Designing a minibinder against an Actinomycetes DUF4242 domain-containing protein

Target, the DUF4242 domain-containing protein: MSRSTTYQVLTRGKFAPLDEEQRAALLAQVDDHGVLSARFTEEGTVNYERGLHGFTFRVLIPATDEDTEQLVLSKAEELAVAAVAKLGAGCVELKSVSTDLASIKIKRKGR

Starting binder: NDEEIYEVFKNFSIEQLINRIISYSVMLMGYFKLGDPEEFRKTIKEIIQIIRVLTRILIRKIKEAQ

Backbone model:
Amino acid sequence: MSRSTTYQVLTRGKFAPLDEEQRAALLAQVDDHGVLSARFTEEGTVNYERGLHGFTFRVLIPATDEDTEQLVLSKAEELAVAAVAKLGAGCVELKSVSTDLASIKIKRKGR
Amino acid sequence: NDEEIYEVFKNFSIEQLINRIISYSVMLMGYFKLGDPEEFRKTIKEIIQIIRVLTRILIRKIKEAQ
């Protein structure tokens, strides 16, 4: 019927304006949100640095060939907003890109 | 730094190391697709460093398995 695949979506955004308490809370957790702590899951992971200029969010979205890229990106952005909200912050200026994990095959060199 | 990365992954299996190298490589591709690699310069450097250390650990474990 339909094929299934998994997209990895990378969303970048900026934190909505942060007050002093929000900044302190984000900095208190910052060591858990570096790329070394990244997880590659359907739950997603927020990454940010001590400068607090912005964040990236990475998530795996299962999809079929009936799902448009727009739907996949929209779903990932909803998850990003929710994840950043759990950190006590809002999001602005979201931009997302996806990679179809089925397309990540090692191509053998032809002649 | 390299030592910190090594401590995180030193006990991963060969399969886990290969999977993690692939995952970080796809993550790296995402940053280039976003279209401004200078915005993410530090992050890109960190990912490359992680991939390098993962590769060293993988090579060591392959040698130990022989």
């Amino acid at each position: 019927m339909s094929r299934s695949t998994t997209y990895q979506v990378l969303t970048r955004g900026k934190f909505a304006p942060l007050d002093e308490e929000q900044r302190a809370a984000l900095l208190a957790q910052v060591d858990d949100h570096g790329v070394l702590s990244a997880r590659f899951t359907e739950e997603g992971t927020v990454n940010y640095e001590r400068g607090l200029h912005g964040f990236t969010f990475r998530v795996l979205i299962p999809a079929t060939d009936e799902d448009t890229e727009q739907l996949v990106l929209s779903k990932a952005e909803e998850l990003a907003v929710a994840a950043v909200a759990k950190l006590g912050a809002g999001c602005v200026e979201l931009k997302s890109v996806s990679t179809d994990l089925a397309s990540i095959k090692i191509k053998r060199k032809g002649r | 730094n390299d030592e910190e990365i090594y401590e995180v992954f030193k006990n991963f299996s060969i399969e886990q190391l290969i999977n993690r190298i692939i995952s970080y490589s796809v993550m790296l591709m995402g940053y280039f697709k976003l279209g401004d690699p200078e915005e993410f310069r530090k992050t890109i450097k960190e990912i490359i460093q992680i991939i390098r250390v993962l590769t060293r650990i993988l090579i060591r474990k392959i040698k130990e398995a022989q």

Every structure and binding effect described here is predicted by computation, not measured.

1. The first variant swaps F9Y in binder helix 1, where the phenylalanine rests against target L36. The modelled interface is essentially unchanged. Tyrosine keeps the same contact, which suggests that the added hydroxyl contributes little. The starting design remains the parent sequence, the best design so far, from which each variant is made.

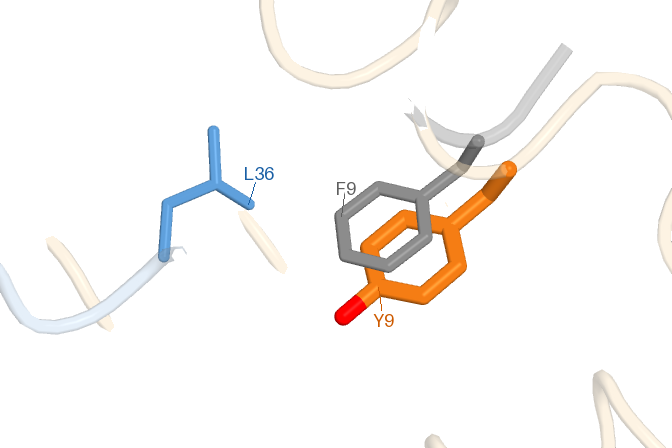
F9Y beside target L36, with the old side chain gray, the new one orange and target residues blue. Each close-up shows one of several predicted models, with close polar atoms joined by dashes; a bond that most other predictions lack is treated as absent in the text.

2. Next come I5Y, V26N and L34V. Binder I5 touches target L36, V26 lies against target Q8, T99 and L101, and L34 sits among target L10, R12, K95 and V97. The combination is expected to hurt badly. The binder can no longer be placed reliably, so there are no new contacts to interpret. Changing the size or polarity of these hydrophobic side chains may spoil their fit, but no single swap can be blamed.

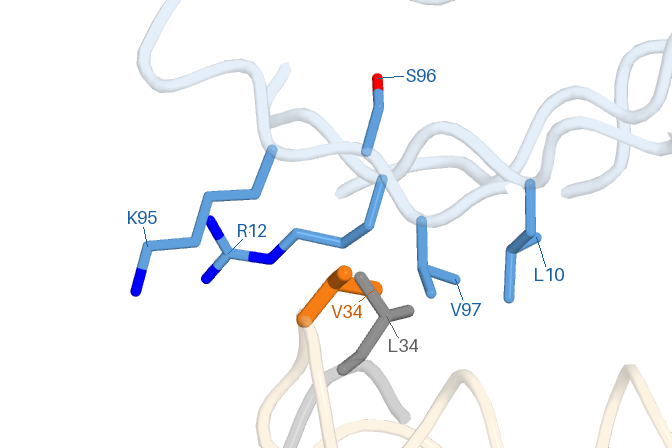
L34V with target L10, R12, K95, S96 and V97.

3. R20E, M29S and K33F all fall in binder helix 2. R20 leans on target F40, M29 grazes target T99 and I104, and K33 lies along target V97 while hydrogen bonding to T99 and the S98 backbone. The modelled interface deteriorates. The binder shifts, and although E20 forms a salt bridge with target R58, F33 finds no lasting partner and S29 only brushes target R12. A phenylalanine side chain cannot replace lysine's hydrogen bonds, which may be part of the cost.

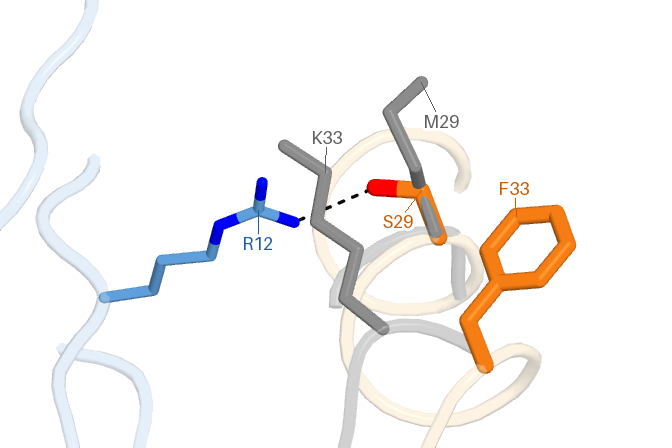
K33F and M29S with target R12, the old binder laid onto the new pose.

4. S23H enlarges a small helix 2 residue that touches target F40. This swap is expected to help, and it enters the parent sequence. Histidine keeps that contact, and the backbone of binder M27 gains a hydrogen bond to target Q8. The imidazole probably fills the space better than serine while remaining polar enough to sit near a glutamine.

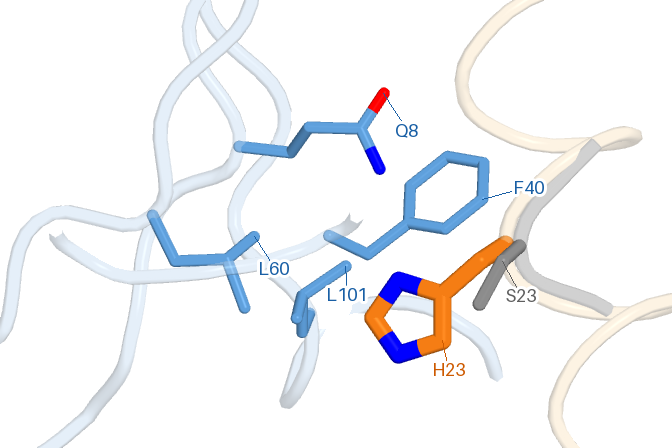
S23H with target Q8, F40, L60 and L101.

5. This variant combines H23W, V26L and K33N. In the parent sequence, H23 meets target F40, V26 meets target Q8, T99, L101 and I104, and K33 holds the target strand from V97 to T99. The modelled interface deteriorates sharply. W23 still reaches target F40, but L26 retains only target I104, and N33 merely skims target K95 and V97. Asparagine looks too short to make lysine's hydrogen bonds, though the bulkier residues at 23 and 26 could matter as much.

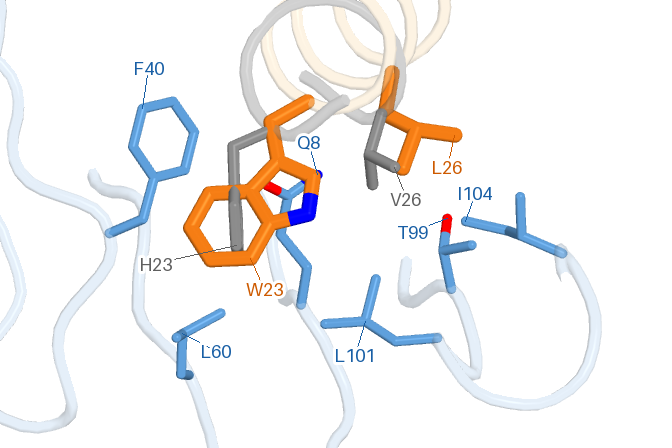
V26L and H23W with target Q8, F40, L60, T99, L101 and I104.

6. L58R changes a leucine in binder helix 3 that has no consistent contact with the target. It is expected to hurt severely, and no dependable binding arrangement emerges. Interface contacts do not explain this. One possibility is that the leucine supports the binder's own fold, in a place where a charge is poorly tolerated.

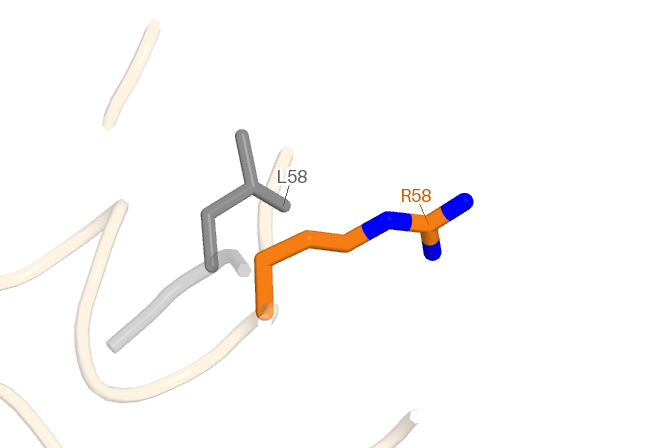
L58R, laid onto the earlier design's pose, with no target residue close enough to draw.

7. E4D, L34I and E39Q arrive together. Binder E4 touches target L36, L34 occupies its site among target L10, R12, K95 and V97, and E39 forms a salt bridge with target R12. The modelled interface deteriorates greatly. D4 hardly reaches its old partner, Q39 loses the salt bridge, and I34 gives up target L10 and V97 along with the backbone hydrogen bond to K95. Both the lost charge and isoleucine's branching close to the backbone are plausible causes.

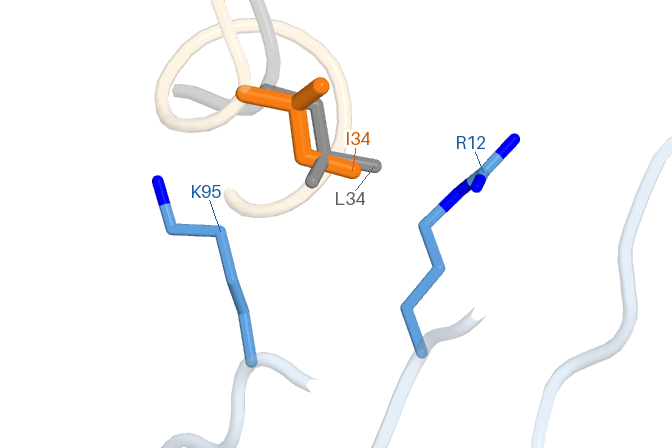
L34I with target R12 and K95, the old binder laid onto the new pose.

8. The swaps here are H23F, V26I and E39M, at binder positions that engage, respectively, target F40, the patch around target T99 and L101, and target R12. Together they are expected to hurt a great deal. F23 stays on target F40, I26 loses target L101, and M39 trades the salt bridge for contact with target K14. The hydrogen bond from the binder's M27 backbone to target Q8 also disappears, so the added hydrophobic bulk seems a poor substitute for the polar contacts.

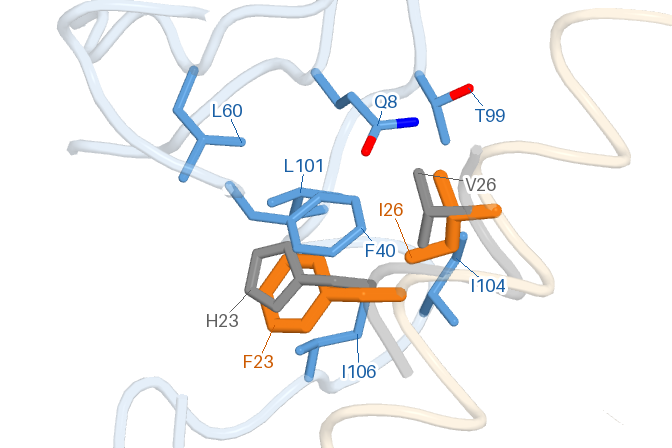
V26I and H23F with target Q8, F40, L60, T99, L101 and I104.

9. H23L alone replaces the histidine lying on target F40. The modelled interface deteriorates. Leucine maintains that contact, but binder M27 loses its backbone hydrogen bond to target Q8, and binder Y24 lets go of target A38 and the L36 backbone. Hydrophobic contact is apparently not enough at position 23, where histidine's shape or polarity may help seat the surrounding helix.

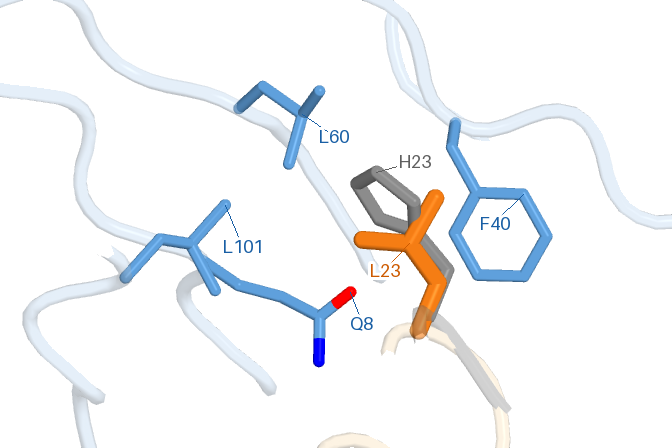
H23L with target Q8, F40, L60 and L101.

10. V26I by itself adds a carbon to the binder residue nestled against target Q8, T99, L101 and I104. The swap is expected to hurt. Isoleucine loses target L101, and the neighbouring binder M27 comes away from target F40. The site seems to fit valine closely enough that even a little extra bulk disturbs the packing.

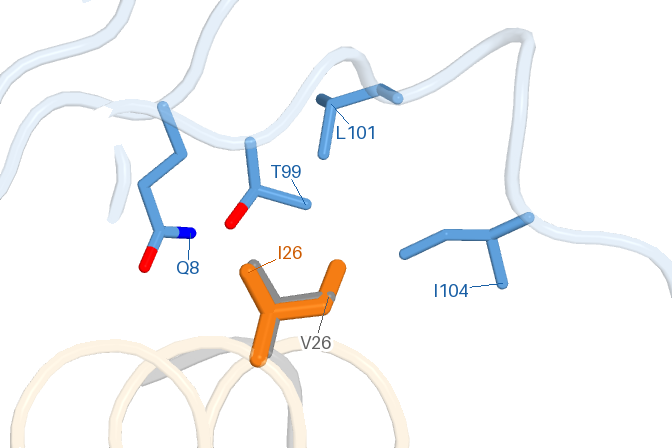
V26I with target Q8, T99, L101 and I104.

11. Now take R20L, M27D and I51K. Binder R20 contacts target F40, M27 lies against target V35, F40 and R58, and I51 in helix 3 has no regular target partner. The modelled interface improves, and all three swaps join the parent sequence. D27 forms a salt bridge with target R58, L20 keeps target F40, and K51 stays out of contact. Binder H23 gains hydrogen bonds to target Q8, and binder Y31 gains one to target R58, although some other contacts go, including that between binder T43 and target E49. Pairing the arginine with a carboxylate is the likeliest benefit, but this variant does not isolate it.

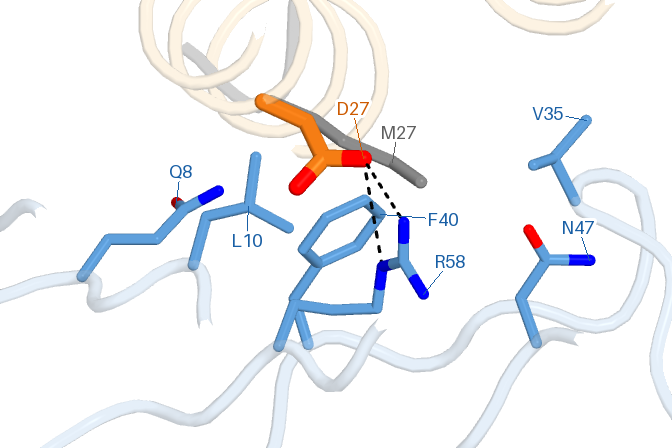
M27D with target Q8, L10, V35, F40, N47 and R58.

12. H23D, D27M and K33R alter the polar contacts of binder helix 2. H23 bonds to target Q8 and touches F40 and L60, D27 pairs with target R58, and K33 bonds to target T99 and the S98 backbone. This set is expected to hurt. D23 keeps a hydrogen bond to target Q8 but loses L60, M27 touches target R58 without a salt bridge, and R33 misses target T99. Each replacement preserves only part of the old role, so the cost may be shared.

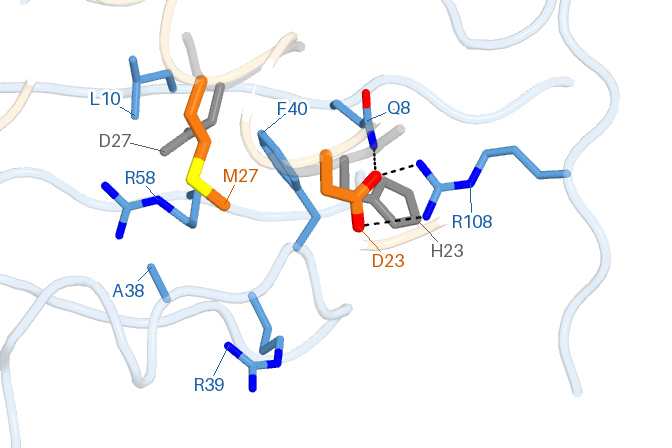
D27M and H23D with target Q8, L10, A38, R39, F40 and R58.

13. In this variant D27M is accompanied by E15D and Y24F. Binder E15 makes no persistent target contact, Y24 hydrogen bonds to the target's V35 backbone and rests on A38 and F40, and D27 pairs with target R58. The modelled interface deteriorates steeply. D15 remains unengaged, and F24 keeps only target F40. M27 gains a backbone hydrogen bond to target Q8 but cannot form the salt bridge. The lost charge pair is again a suspect, though this variant alone cannot separate it from the other changes.

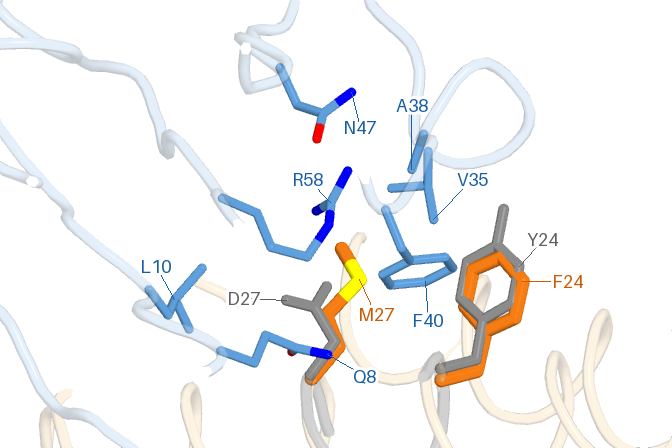
D27M and Y24F with target Q8, V35, A38, F40 and R58.

14. Y24F is tried again, with M29I and K42R. Binder Y24 has the contacts just described, M29 now has no stable target partner, and K42 grazes target E49. These swaps are expected to help, and the variant becomes the parent sequence. F24 loses the hydrogen bond but holds both target A38 and F40, I29 lightly touches target T99 and I104, and R42 makes no lasting contact. Binder F12 also picks up target R39, while binder F9 and I47 lose target L36 and V35, respectively. The source of the gain is unclear, but the tyrosine hydroxyl looks dispensable, which points toward D27M as the trouble in variant 13.

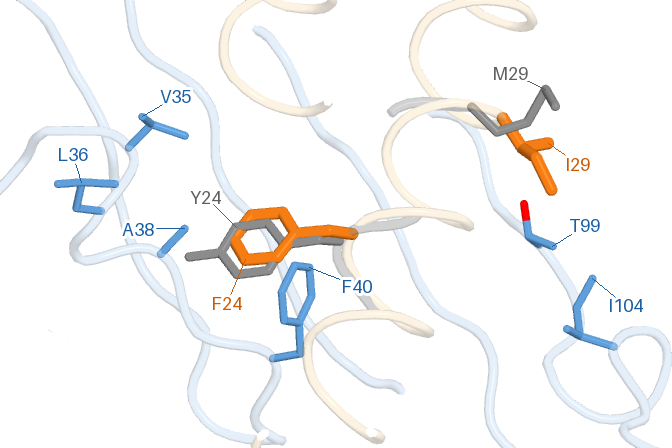
Y24F and M29I with target V35, L36, A38, F40, T99 and I104.

15. I29L rearranges a binder side chain that only brushes target T99 and I104. The modelled interface holds about level, and the parent sequence keeps isoleucine. Leucine still grazes target T99, and such a peripheral position probably does little to distinguish the two isomers.

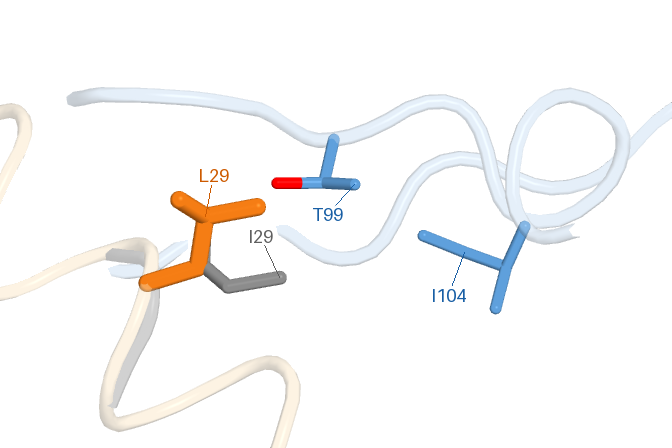
I29L with target T99 and I104.

16. L34F puts an aromatic ring where the binder's leucine sits among target L10, R12, K95 and V97. The swap is expected to hurt severely, leaving the binder without a trustworthy position on the target. Phenylalanine may be too large or too flat for this site. The earlier variants carrying valine or isoleucine here are also consistent with a preference for leucine's shape.

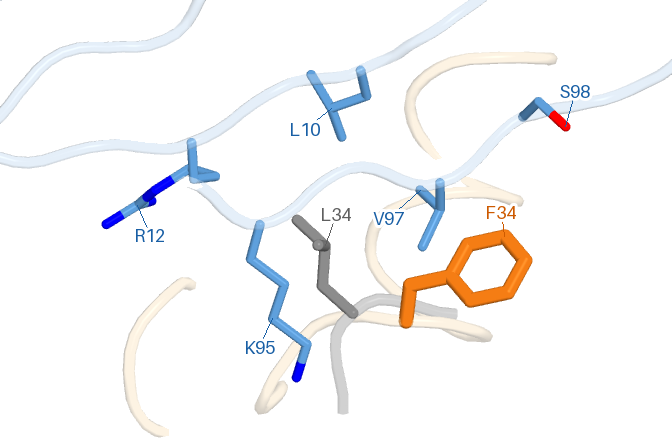
L34F, laid onto the earlier design's pose, with target L10, R12, K95, V97 and S98.

17. H23M, Y31V and L34Q run along binder helix 2. H23 engages target Q8, F40 and L60, Y31 touches target L10 and hydrogen bonds to R58, and L34 fills the site by target L10 and V97. The modelled interface deteriorates drastically, and no reliable complex is predicted. Losing both rings' hydrogen bonding groups while making position 34 polar probably removes too much support, though the individual effects are unknown.

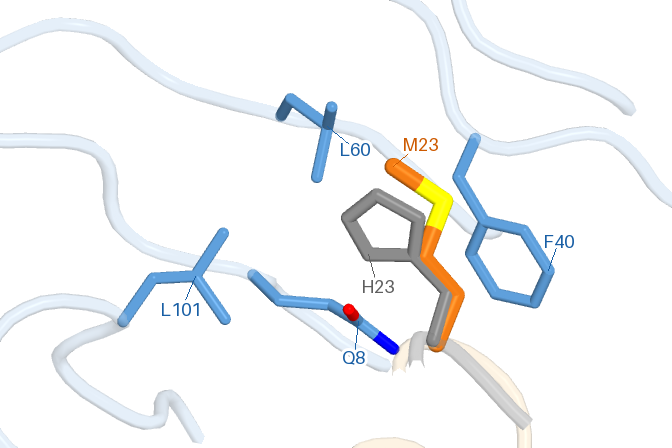
H23M, laid onto the earlier design's pose, with target Q8, F40, L60 and L101.

18. D27M is combined with G30L and F40S. Binder D27 pairs with target R58, G30 just reaches target L10 and V97, and the binder's own F40 has no sustained target contact. The variant is expected to hurt greatly. L30 touches target Q8, L10, F40 and V97 through T99, yet M27 loses target R58, and binder E4 and I5 leave target L36. The leucine may act as a wedge where glycine allows a close approach, although the missing salt bridge or an effect of F40S on the fold could also be responsible.

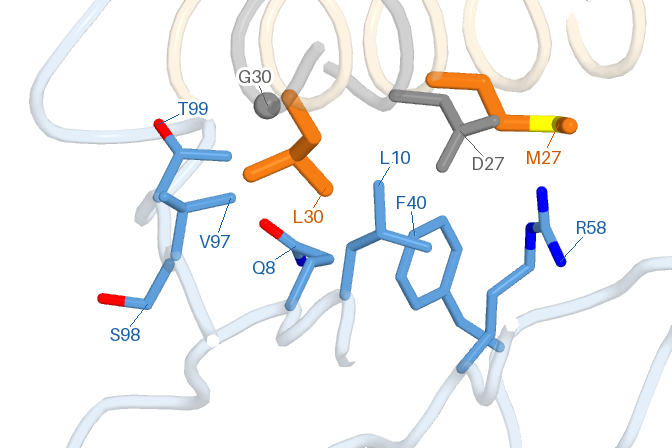
G30L and D27M with target Q8, L10, F40, R58, V97, S98 and T99.

The best design overall is variant 14, whose modelled interface is confidently placed and greatly improved over the start. It carries R20L, S23H, Y24F, M27D, M29I, K42R and I51K.

Final sequence: NDEEIYEVFKNFSIEQLINLIIHFSVDLIGYFKLGDPEEFRRTIKEIIQIKRVLTRILIRKIKEAQ

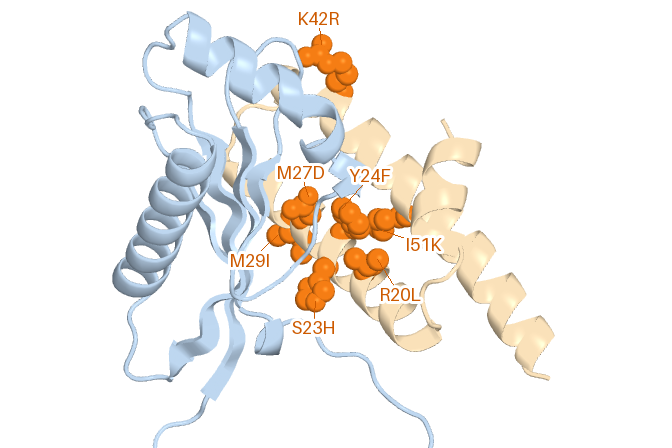
The whole final complex, with the target pale blue, the binder pale orange and the side chains that differ from the start as orange spheres.

The predictions favor a binder whose helix 2 combines closely fitted hydrophobic side chains with well-placed polar ones. Single swaps give the clearest support to histidine at 23, beside target Q8 and F40, a compact valine at 26, against target T99 and L101, and leucine at 34, by target L10 and V97. Combined swaps suggest, less firmly, aspartate at 27 to pair with target R58 and lysine at 33 to hydrogen bond with target S98 and T99. The favored design also places L20 and an aromatic residue at 24 on target F40, Y31 by target L10 and R58, and E39 opposite target R12, while helices 1 and 3 cover target V35 and L36.

The predictions disfavor extra bulk at binder positions 26 and 34, and possibly at 30, along with a purely hydrophobic residue at 23 and combinations that remove either salt bridge. Conservative swaps at binder positions 9 and 29 make little difference. Lack of target contact does not make a position free to change, however, since arginine in place of binder L58 is expected to hurt severely.